Q: The target is DNA primase from Rhodobacterales: MRPMLIAAFCLLPVMAVAENPMCAPTGEIVALAVEARKSGEEGPAAITAITAEMTGDVALYAPAVQPLVDWVYSLDEAQLAEDVAGSYVTQCEAQ

The starting nanobody, numbered sequentially along its chain, is: EVQLLESGGGEVQPGGSLRLSCAASGFTVSESTMSWYRQAPGKQREWVSVIDPEGRTEYAESVKGRFTISRDNAKNTLYLQMSSLRAEDTAVYYCVRLTVNRSPGGVNLSSYWGQGTLVTVKP

Predicted complex (target, then binder):
Amino acid sequence: MRPMLIAAFCLLPVMAVAENPMCAPTGEIVALAVEARKSGEEGPAAITAITAEMTGDVALYAPAVQPLVDWVYSLDEAQLAEDVAGSYVTQCEAQ
Amino acid sequence: EVQLLESGGGEVQPGGSLRLSCAASGFTVSESTMSWYRQAPGKQREWVSVIDPEGRTEYAESVKGRFTISRDNAKNTLYLQMSSLRAEDTAVYYCVRLTVNRSPGGVNLSSYWGQGTLVTVKP
């Protein structure tokens, strides 16, 4: 059914709001997690601090803070030196 | 098949208490990041609380100190204990499972939502 609407790409009302809209705000969570880890913040403290910054429209994504911080804190130093947030967003948007 | 069945909503007076339940099937609650969201009529959805597989919890500032998220792993059920209820807590409350898949290049996130249960705090 959805492929039948391809001709009206700009106006597809059945496109889920969550298809790609999470990538930018969850990418910002990743960027904050990287900053916290580089500054020496403990993982649990980073989760609490970043969750407290989730206000307005981005608060919708607060449940992602815990798993994204845990993932960032599992990276080795070579991985952490890369553009982690940018790579996350690129991969998220390619989904 | 994944199912989330919320219950326990109803009418309550300001200052009152209510416990919401979310019976889950098709997955193990204790192995997922589980959360509550709510949506008042005509408003955007709002995150309320989250519990992760390790039992860590977080709360939206508007409910902190008044709401408690918990789970009963033997019953595969998520709970939201609400107290000191206010008119602004009136909303449809949703149980949500967040699925997180790790890979060498990153993580993937997706969510599954229940049908919701209505909480009405009478003026």
């Amino acid at each position: 059914m959805r492929p039948m609407l391809i001709a009206a790409f700009c106006l597809l009302p059945v496109m889920a709001v969550a298809e790609n809209p999470m990538c930018a705000p969850t990418g910002e969570i990743v960027a904050l997690a990287v900053e916290a880890r580089k500054s020496g913040e403990e993982g649990p403290a980073a989760i609490t601090a970043i969750t407290a910054e989730m206000t307005g429209d981005v608060a919708l994504y607060a449940p992602a803070v815990q798993p994204l911080v845990d993932w960032v804190y599992s990276l080795d130093e070579a991985q952490l030196a890369e553009d982690v947030a940018g790579s996350y967003v690129t991969q998220c948007e390619a989904q | 098949e994944v199912q989330l069945l919320e219950s326990g909503g109803g009418e309550v007076q300001p200052g009152g208490s209510l416990r919401l339940s979310c019976a889950a099937s098709g997955f193990t609650v204790s192995e997922s990041t589980m959360s509550w969201y709510r949506q008042a009529p005509g408003k955007q959805r709002e995150w309320v609380s989250v519990i992760d597989p390790e039992g860590r919890t977080e709360y939206a500032e508007s409910v902190k100190g008044r709401f408690t998220i918990s789970r009963d792993n033997a019953k595969n059920t998520l709970y939201l204990q609400m107290s000191s209820l206010r008119a602004e807590d009136t909303a449809v409350y949703y149980c949500v499972r967040l699925t997180v898949n790790r890979s060498p290049g990153g993580v993937n996130l997706s969510s599954y939502w229940g049908q919701g249960t209505l909480v009405t705090v009478k003026p």

A: All structures and binding changes here are computed predictions, unconfirmed by measurement.

Q: In the nanobody's CDR3, Arg102 rests on target Trp71 and Pro104 grazes target Gln79. Does p.Arg102Tyr + p.Pro104Asn make it stick better?

A: No, predicted binding stays roughly where it was, so the starting design remains the current lead. Tyr102 keeps the Trp71 contact, which may explain the tolerance, while Asn104 has no steady partner. Binder Arg56 gains a backbone hydrogen bond with target Gln66.

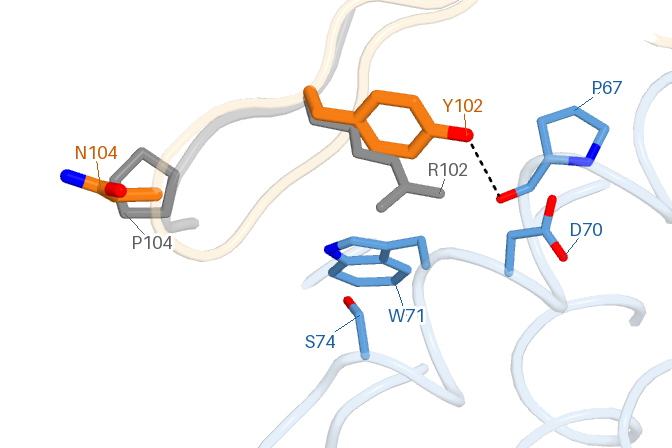
The p.Arg102Tyr + p.Pro104Asn sites, with old side chains gray, new ones orange, and target Pro67, Asp70, Trp71 and Ser74 blue. The close-ups each come from a single predicted structure, whose polar contacts are dashed; the text goes by what most predictions agree on, which may be fewer bonds.

Q: CDR2 Glu58 hydrogen-bonds to target Thr48 and touches Thr51; CDR3 Val107 lies against target Trp71 and Tyr88. Should p.Glu58Gln + p.Val107Trp go into affinity maturation?

A: No; it seems to undermine predicted binding. Both residues keep those contacts, and Trp107 adds a backbone hydrogen bond with target Gln95, so the contacts don't explain the loss.

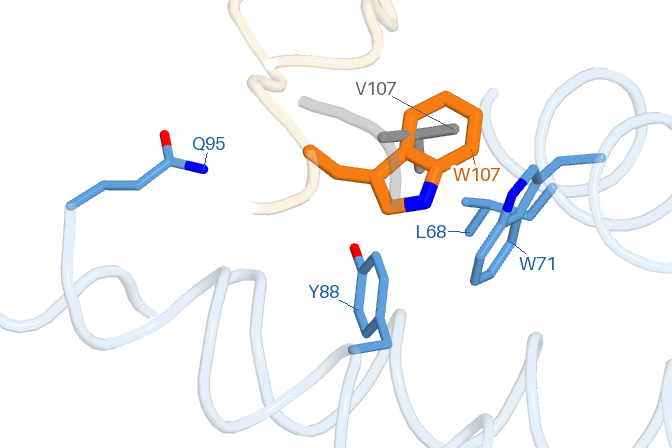
p.Val107Trp beside target Leu68, Trp71, Tyr88 and Gln95.

Q: CDR3 Leu109 meets target Met22 and Thr26, while Val107 meets the target's Trp71 and Tyr88. Does p.Val107Tyr + p.Leu109Gly hold on as well as before?

A: No, it is predicted to hold far less well. No reliable pose emerges. Crowding at 107 or losing leucine's nonpolar surface could be responsible.

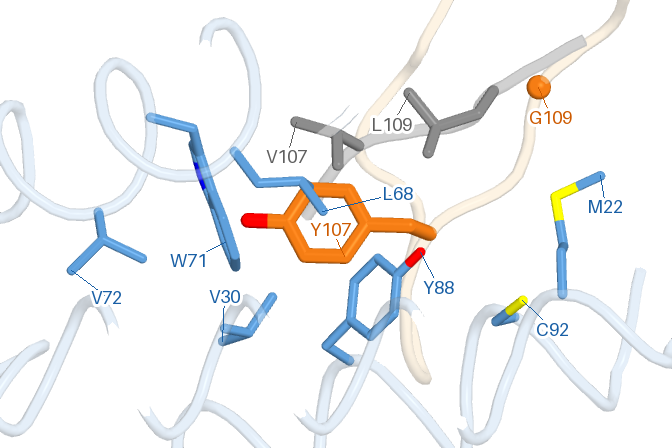
p.Val107Tyr + p.Leu109Gly on the earlier pose, near target Met22, Trp71 and Tyr88.

Q: In CDR2, Val50 touches target Pro63, and Asp52 touches target Gln66 near the similarly charged Asp70. Does p.Val50Ile + p.Asp52Gly reduce the hold?

A: Yes, the modelled hold is greatly reduced. Ile50 still meets Pro63, but Gly52 only brushes Gln66 and the nanobody shifts. Any relief of charge repulsion seems outweighed by disturbed packing.

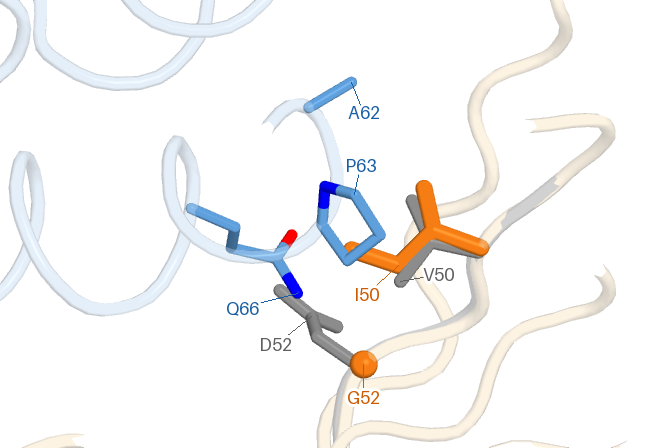
p.Val50Ile + p.Asp52Gly beside target Ala62, Pro63 and Gln66.

Q: CDR2 Arg56 forms a salt bridge with target Asp70, and Val50 sits on target Pro63. Where does p.Val50Leu + p.Arg56His land relative to the current lead?

A: Far below it in the predictions. Leu50 retains Pro63, while His56 makes no lasting contact. Shorter, mostly neutral histidine plausibly cannot replace the salt bridge, though leucine may also contribute.

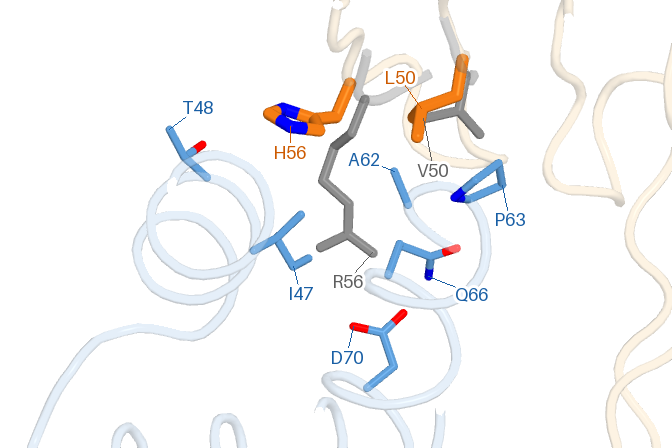
p.Val50Leu + p.Arg56His beside target Pro63, Gln66 and Asp70.

Q: CDR1 Ser35 contacts target Pro63, and CDR2 Asp52 contacts target Gln66. Does p.Ser35Gly + p.Asp52Glu improve binding?

A: No, it makes computed binding much worse. Gly35 loses contact, Glu52 merely grazes Pro63, and the pose moves, suggesting a poorer fit against this helix.

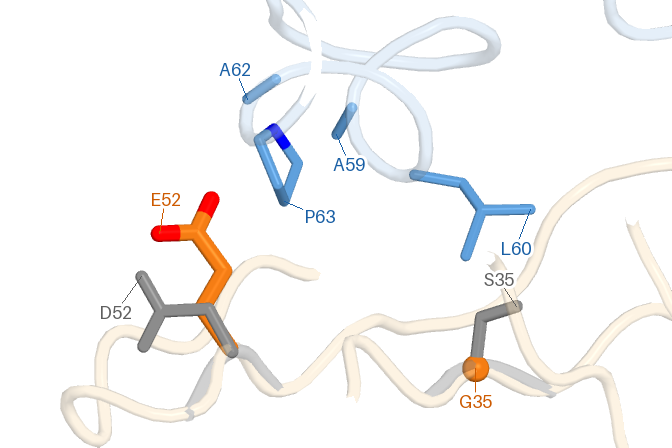
p.Ser35Gly + p.Asp52Glu near target Leu60, Ala62 and Pro63, with the old binder laid onto the new pose.

Q: CDR3 Leu98 lies against target Pro63 and Ala64, and Leu109 against target Met22 and Thr26. Is p.Leu98Phe + p.Leu109Lys worth carrying forward?

A: No; it seems to undermine predicted binding severely. The mutant has no dependable pose, perhaps because it brings extra bulk and a charge to largely nonpolar contacts.

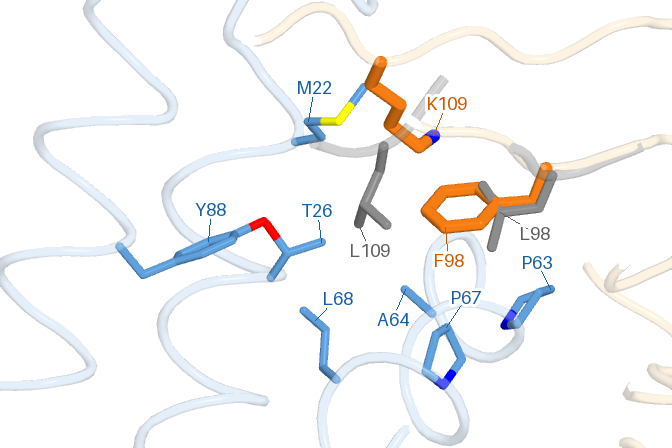
p.Leu98Phe + p.Leu109Lys on the earlier pose, near target Met22, Thr26, Pro63 and Ala64.

Q: CDR3 Val100 rests on target Pro67, and CDR2 Asp52 on target Gln66. Does p.Asp52Leu + p.Val100Met keep its grip?

A: No, its expected grip is far weaker. Its placement is uncertain, so contacts cannot show which substitution is responsible.

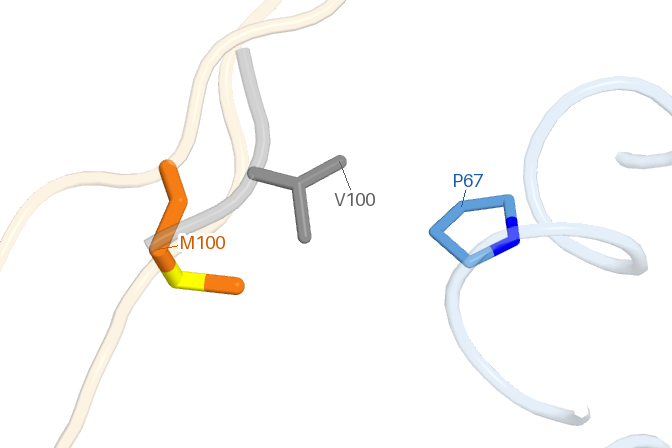
p.Val100Met on the earlier pose, beside target Pro67.

Q: CDR3 Gly106 skims target Trp71 and Gln91, and Val107 contacts target Trp71 and Tyr88. Does p.Gly106Tyr + p.Val107Trp loosen the hold?

A: Yes, the predicted hold is reduced. Tyr106 only brushes target Gln91 and Gln95, while Trp107 adds target Leu68. Both mutants carrying Trp107 lose ground, hinting that it is too bulky.

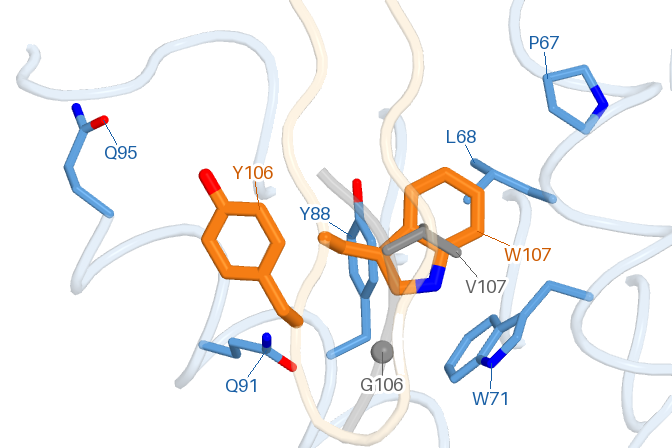
p.Gly106Tyr + p.Val107Trp beside target Leu68, Trp71, Tyr88 and Gln91.

Q: Binder Leu98 touches target Pro63 and Ala64, and Arg102 touches target Trp71. Where does p.Leu98Lys + p.Arg102His land?

A: Far below the current lead, by prediction. No trustworthy pose appears; burying lysine's charge against nonpolar residues is one possible cause.

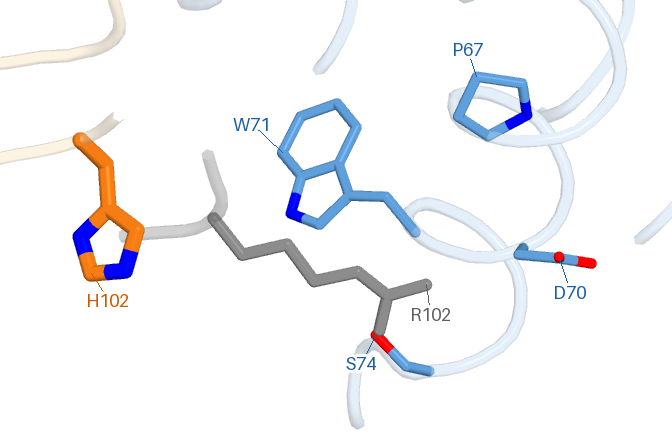
p.Arg102His on the earlier pose, near target Asp70, Trp71 and Ser74.

Q: Binder Glu58 engages target Thr48 and Thr51, and Val107 engages target Trp71 and Tyr88. Does p.Glu58Tyr + p.Val107Ile stick better?

A: Yes, it improves predicted binding and becomes the current lead. Tyr58 keeps the Thr48 hydrogen bond and lies across target Ile47, Thr48 and Thr51. Ile107 keeps both aromatic partners and reaches target Leu68. Binder Leu109 gains target Pro67, while Leu98 eases off target Pro63. Broader nonpolar contact probably helps, though neither substitution is tested alone.

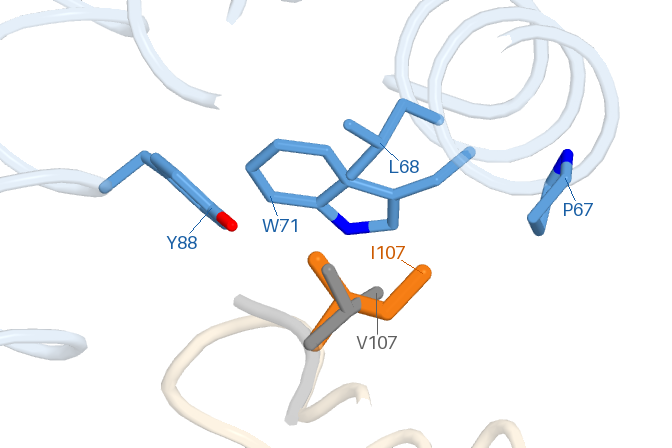
p.Val107Ile beside target Pro67, Leu68, Trp71 and Tyr88.

Q: In CDR3, Leu98 now only grazes target Pro63, Ala64 and Pro67, and Asn108 hydrogen-bonds to target Gln95. Should p.Leu98Asp + p.Asn108Thr join the current lead?

A: No; it seems to damage modelled binding badly. The pose is unresolved. A charge beside nonpolar residues may be costly even where contact is light, and threonine may not reach Gln95.

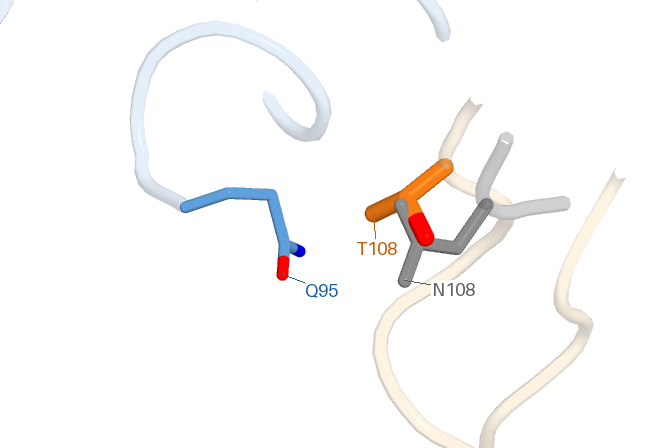
p.Asn108Thr beside target Gln95.

Q: Binder Arg56 now just brushes target Pro44, Ile47 and Gln66, while Tyr58 covers target Ile47, Thr48 and Thr51. Does p.Arg56Phe + p.Tyr58Leu hold on equally well?

A: No, its computed hold is much weaker. Phe56 meets Ile47, but Leu58 only skims the helix and cannot hydrogen-bond to Thr48. Binder Thr33 also loses target Pro63 and Gln66. Removing tyrosine's ring and hydroxyl likely contributes.

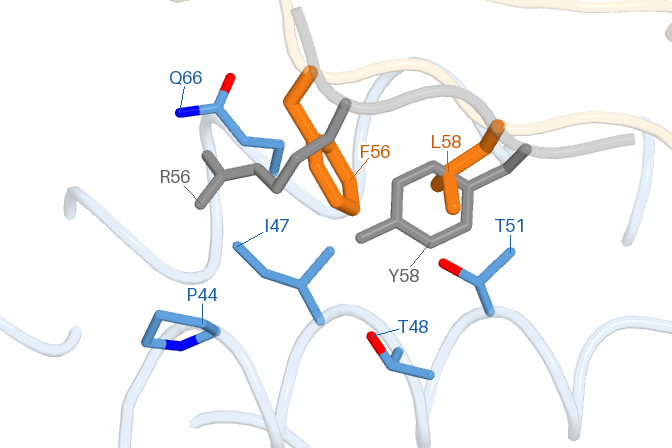
p.Arg56Phe + p.Tyr58Leu beside target Ile47, Thr48 and Thr51.

Q: Binder Arg102 rests on target Trp71 and now hydrogen-bonds to target Ser74; Leu98 lightly touches the target around Pro63. Does p.Leu98Phe + p.Arg102Tyr weaken the hold?

A: Yes, the predicted hold falls sharply. Phe98 contacts Pro63 and Tyr102 keeps Trp71, but the Ser74 hydrogen bond disappears, as does binder Tyr58's bond to target Thr48. Tyr102 is tolerated in an earlier mutant, so suspicion leans toward Phe98.

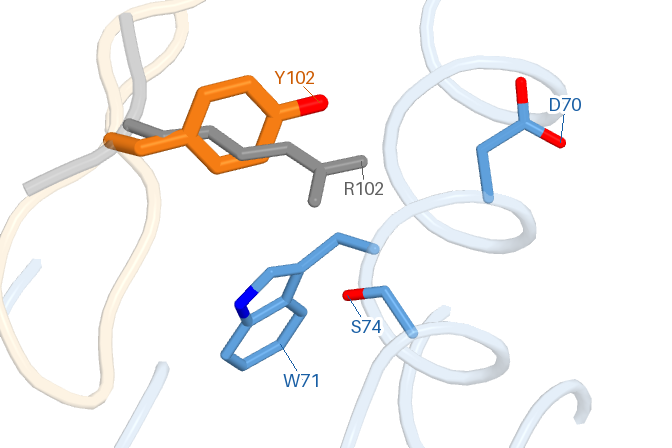
p.Arg102Tyr beside target Asp70, Trp71 and Ser74.

Q: With binder Arg56 skimming target Pro44, Ile47 and Gln66, and Arg102 engaging target Trp71 and Ser74, where does p.Arg56Tyr + p.Arg102Phe land?

A: Below the current lead in predicted binding. Tyr56 finds no stable partner, and Phe102 keeps Trp71 but cannot hydrogen-bond to Ser74, which may account for part of the drop.

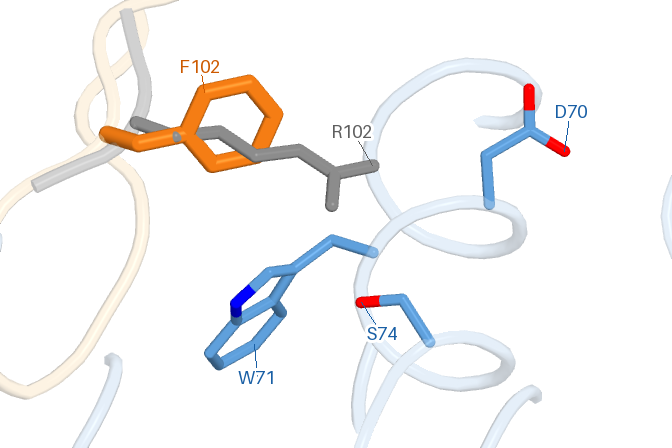
p.Arg102Phe beside target Asp70, Trp71 and Ser74.

Q: Binder Asp52 lies against target Gln66, and Gly106 grazes target Trp71 and Gln91. Does p.Asp52Tyr + p.Gly106Phe make the nanobody stick better?

A: Yes, modelled binding improves, and this mutant becomes the current lead. Tyr52 hydrogen-bonds to the target backbone at Ala62 and Pro63 and presses against Pro63 and Gln66. Phe106 settles on Gln91. Binder Glu54 gains a hydrogen bond to Gln66, while binder Thr33 and Ser35 give up contacts. The rings plausibly fill unused space, though their contributions cannot be separated.

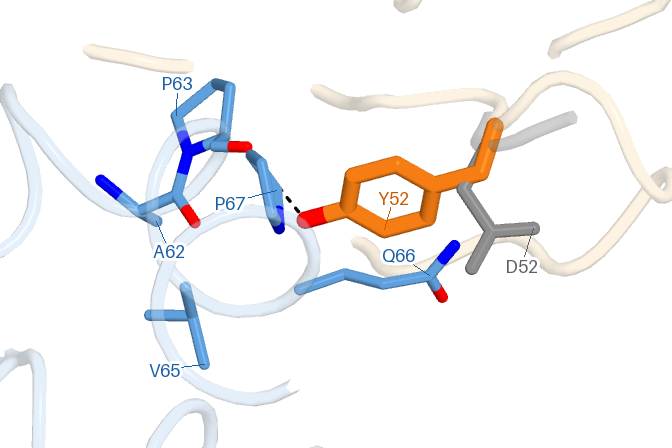
p.Asp52Tyr beside target Ala62, Pro63 and Gln66.

Q: Binder Ser35 now scarcely reaches target Pro63, while Val50 still sits against it. Should p.Ser35Arg + p.Val50Ile go into affinity maturation?

A: No; it seems to undermine predicted binding heavily. No convincing pose forms, possibly because long, charged arginine lacks room beside Pro63.

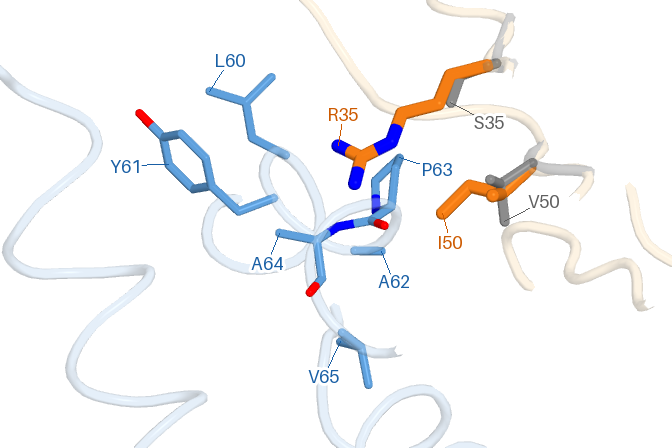
p.Ser35Arg + p.Val50Ile on the earlier pose, near target Leu60, Ala62 and Pro63.

Q: Which design comes out best?

A: The one carrying p.Asp52Tyr + p.Glu58Tyr + p.Gly106Phe + p.Val107Ile, predicted to bind far better than the start, with a confidently modelled interface: EVQLLESGGGEVQPGGSLRLSCAASGFTVSESTMSWYRQAPGKQREWVSVIYPEGRTYYAESVKGRFTISRDNAKNTLYLQMSSLRAEDTAVYYCVRLTVNRSPGFINLSSYWGQGTLVTVKP

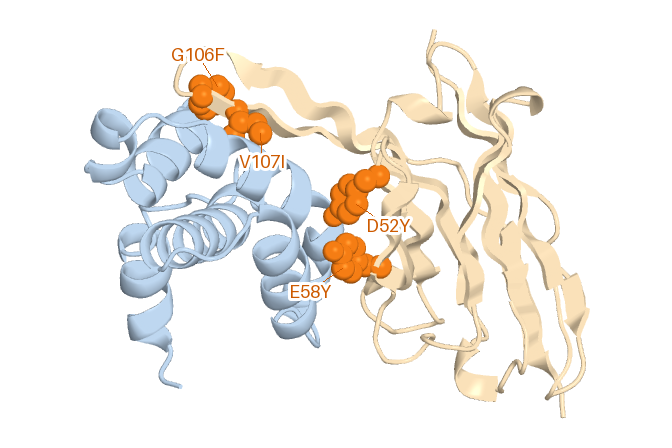
The final complex, with the target pale blue, the binder pale orange, and side chains that differ from the start as orange spheres.

Q: What does this target want from a binder?

A: The predictions favor nonpolar packing along its helices, anchored by tyrosine hydrogen bonds. Binder Tyr37, Trp47, Val50, Tyr52 and Leu98 surround target Pro63, with both tyrosines bonding to the target backbone. Binder Tyr58 offers a ring and hydroxyl to the patch around target Thr48.

In CDR3, they favor aliphatic Val100, Ile107 and Leu109 against the target's Pro67, Leu68, Trp71 and Tyr88 patch, with Arg102 on target Trp71 and aromatic Phe106 on target Gln91.

They disfavor mutants with large rings at binder position 107, charge or phenylalanine at 98, glycine or lysine at 109, larger residues at 50, or replacements of Ser35 or Arg56. Because every mutant pairs two substitutions, each single-position preference remains an inference.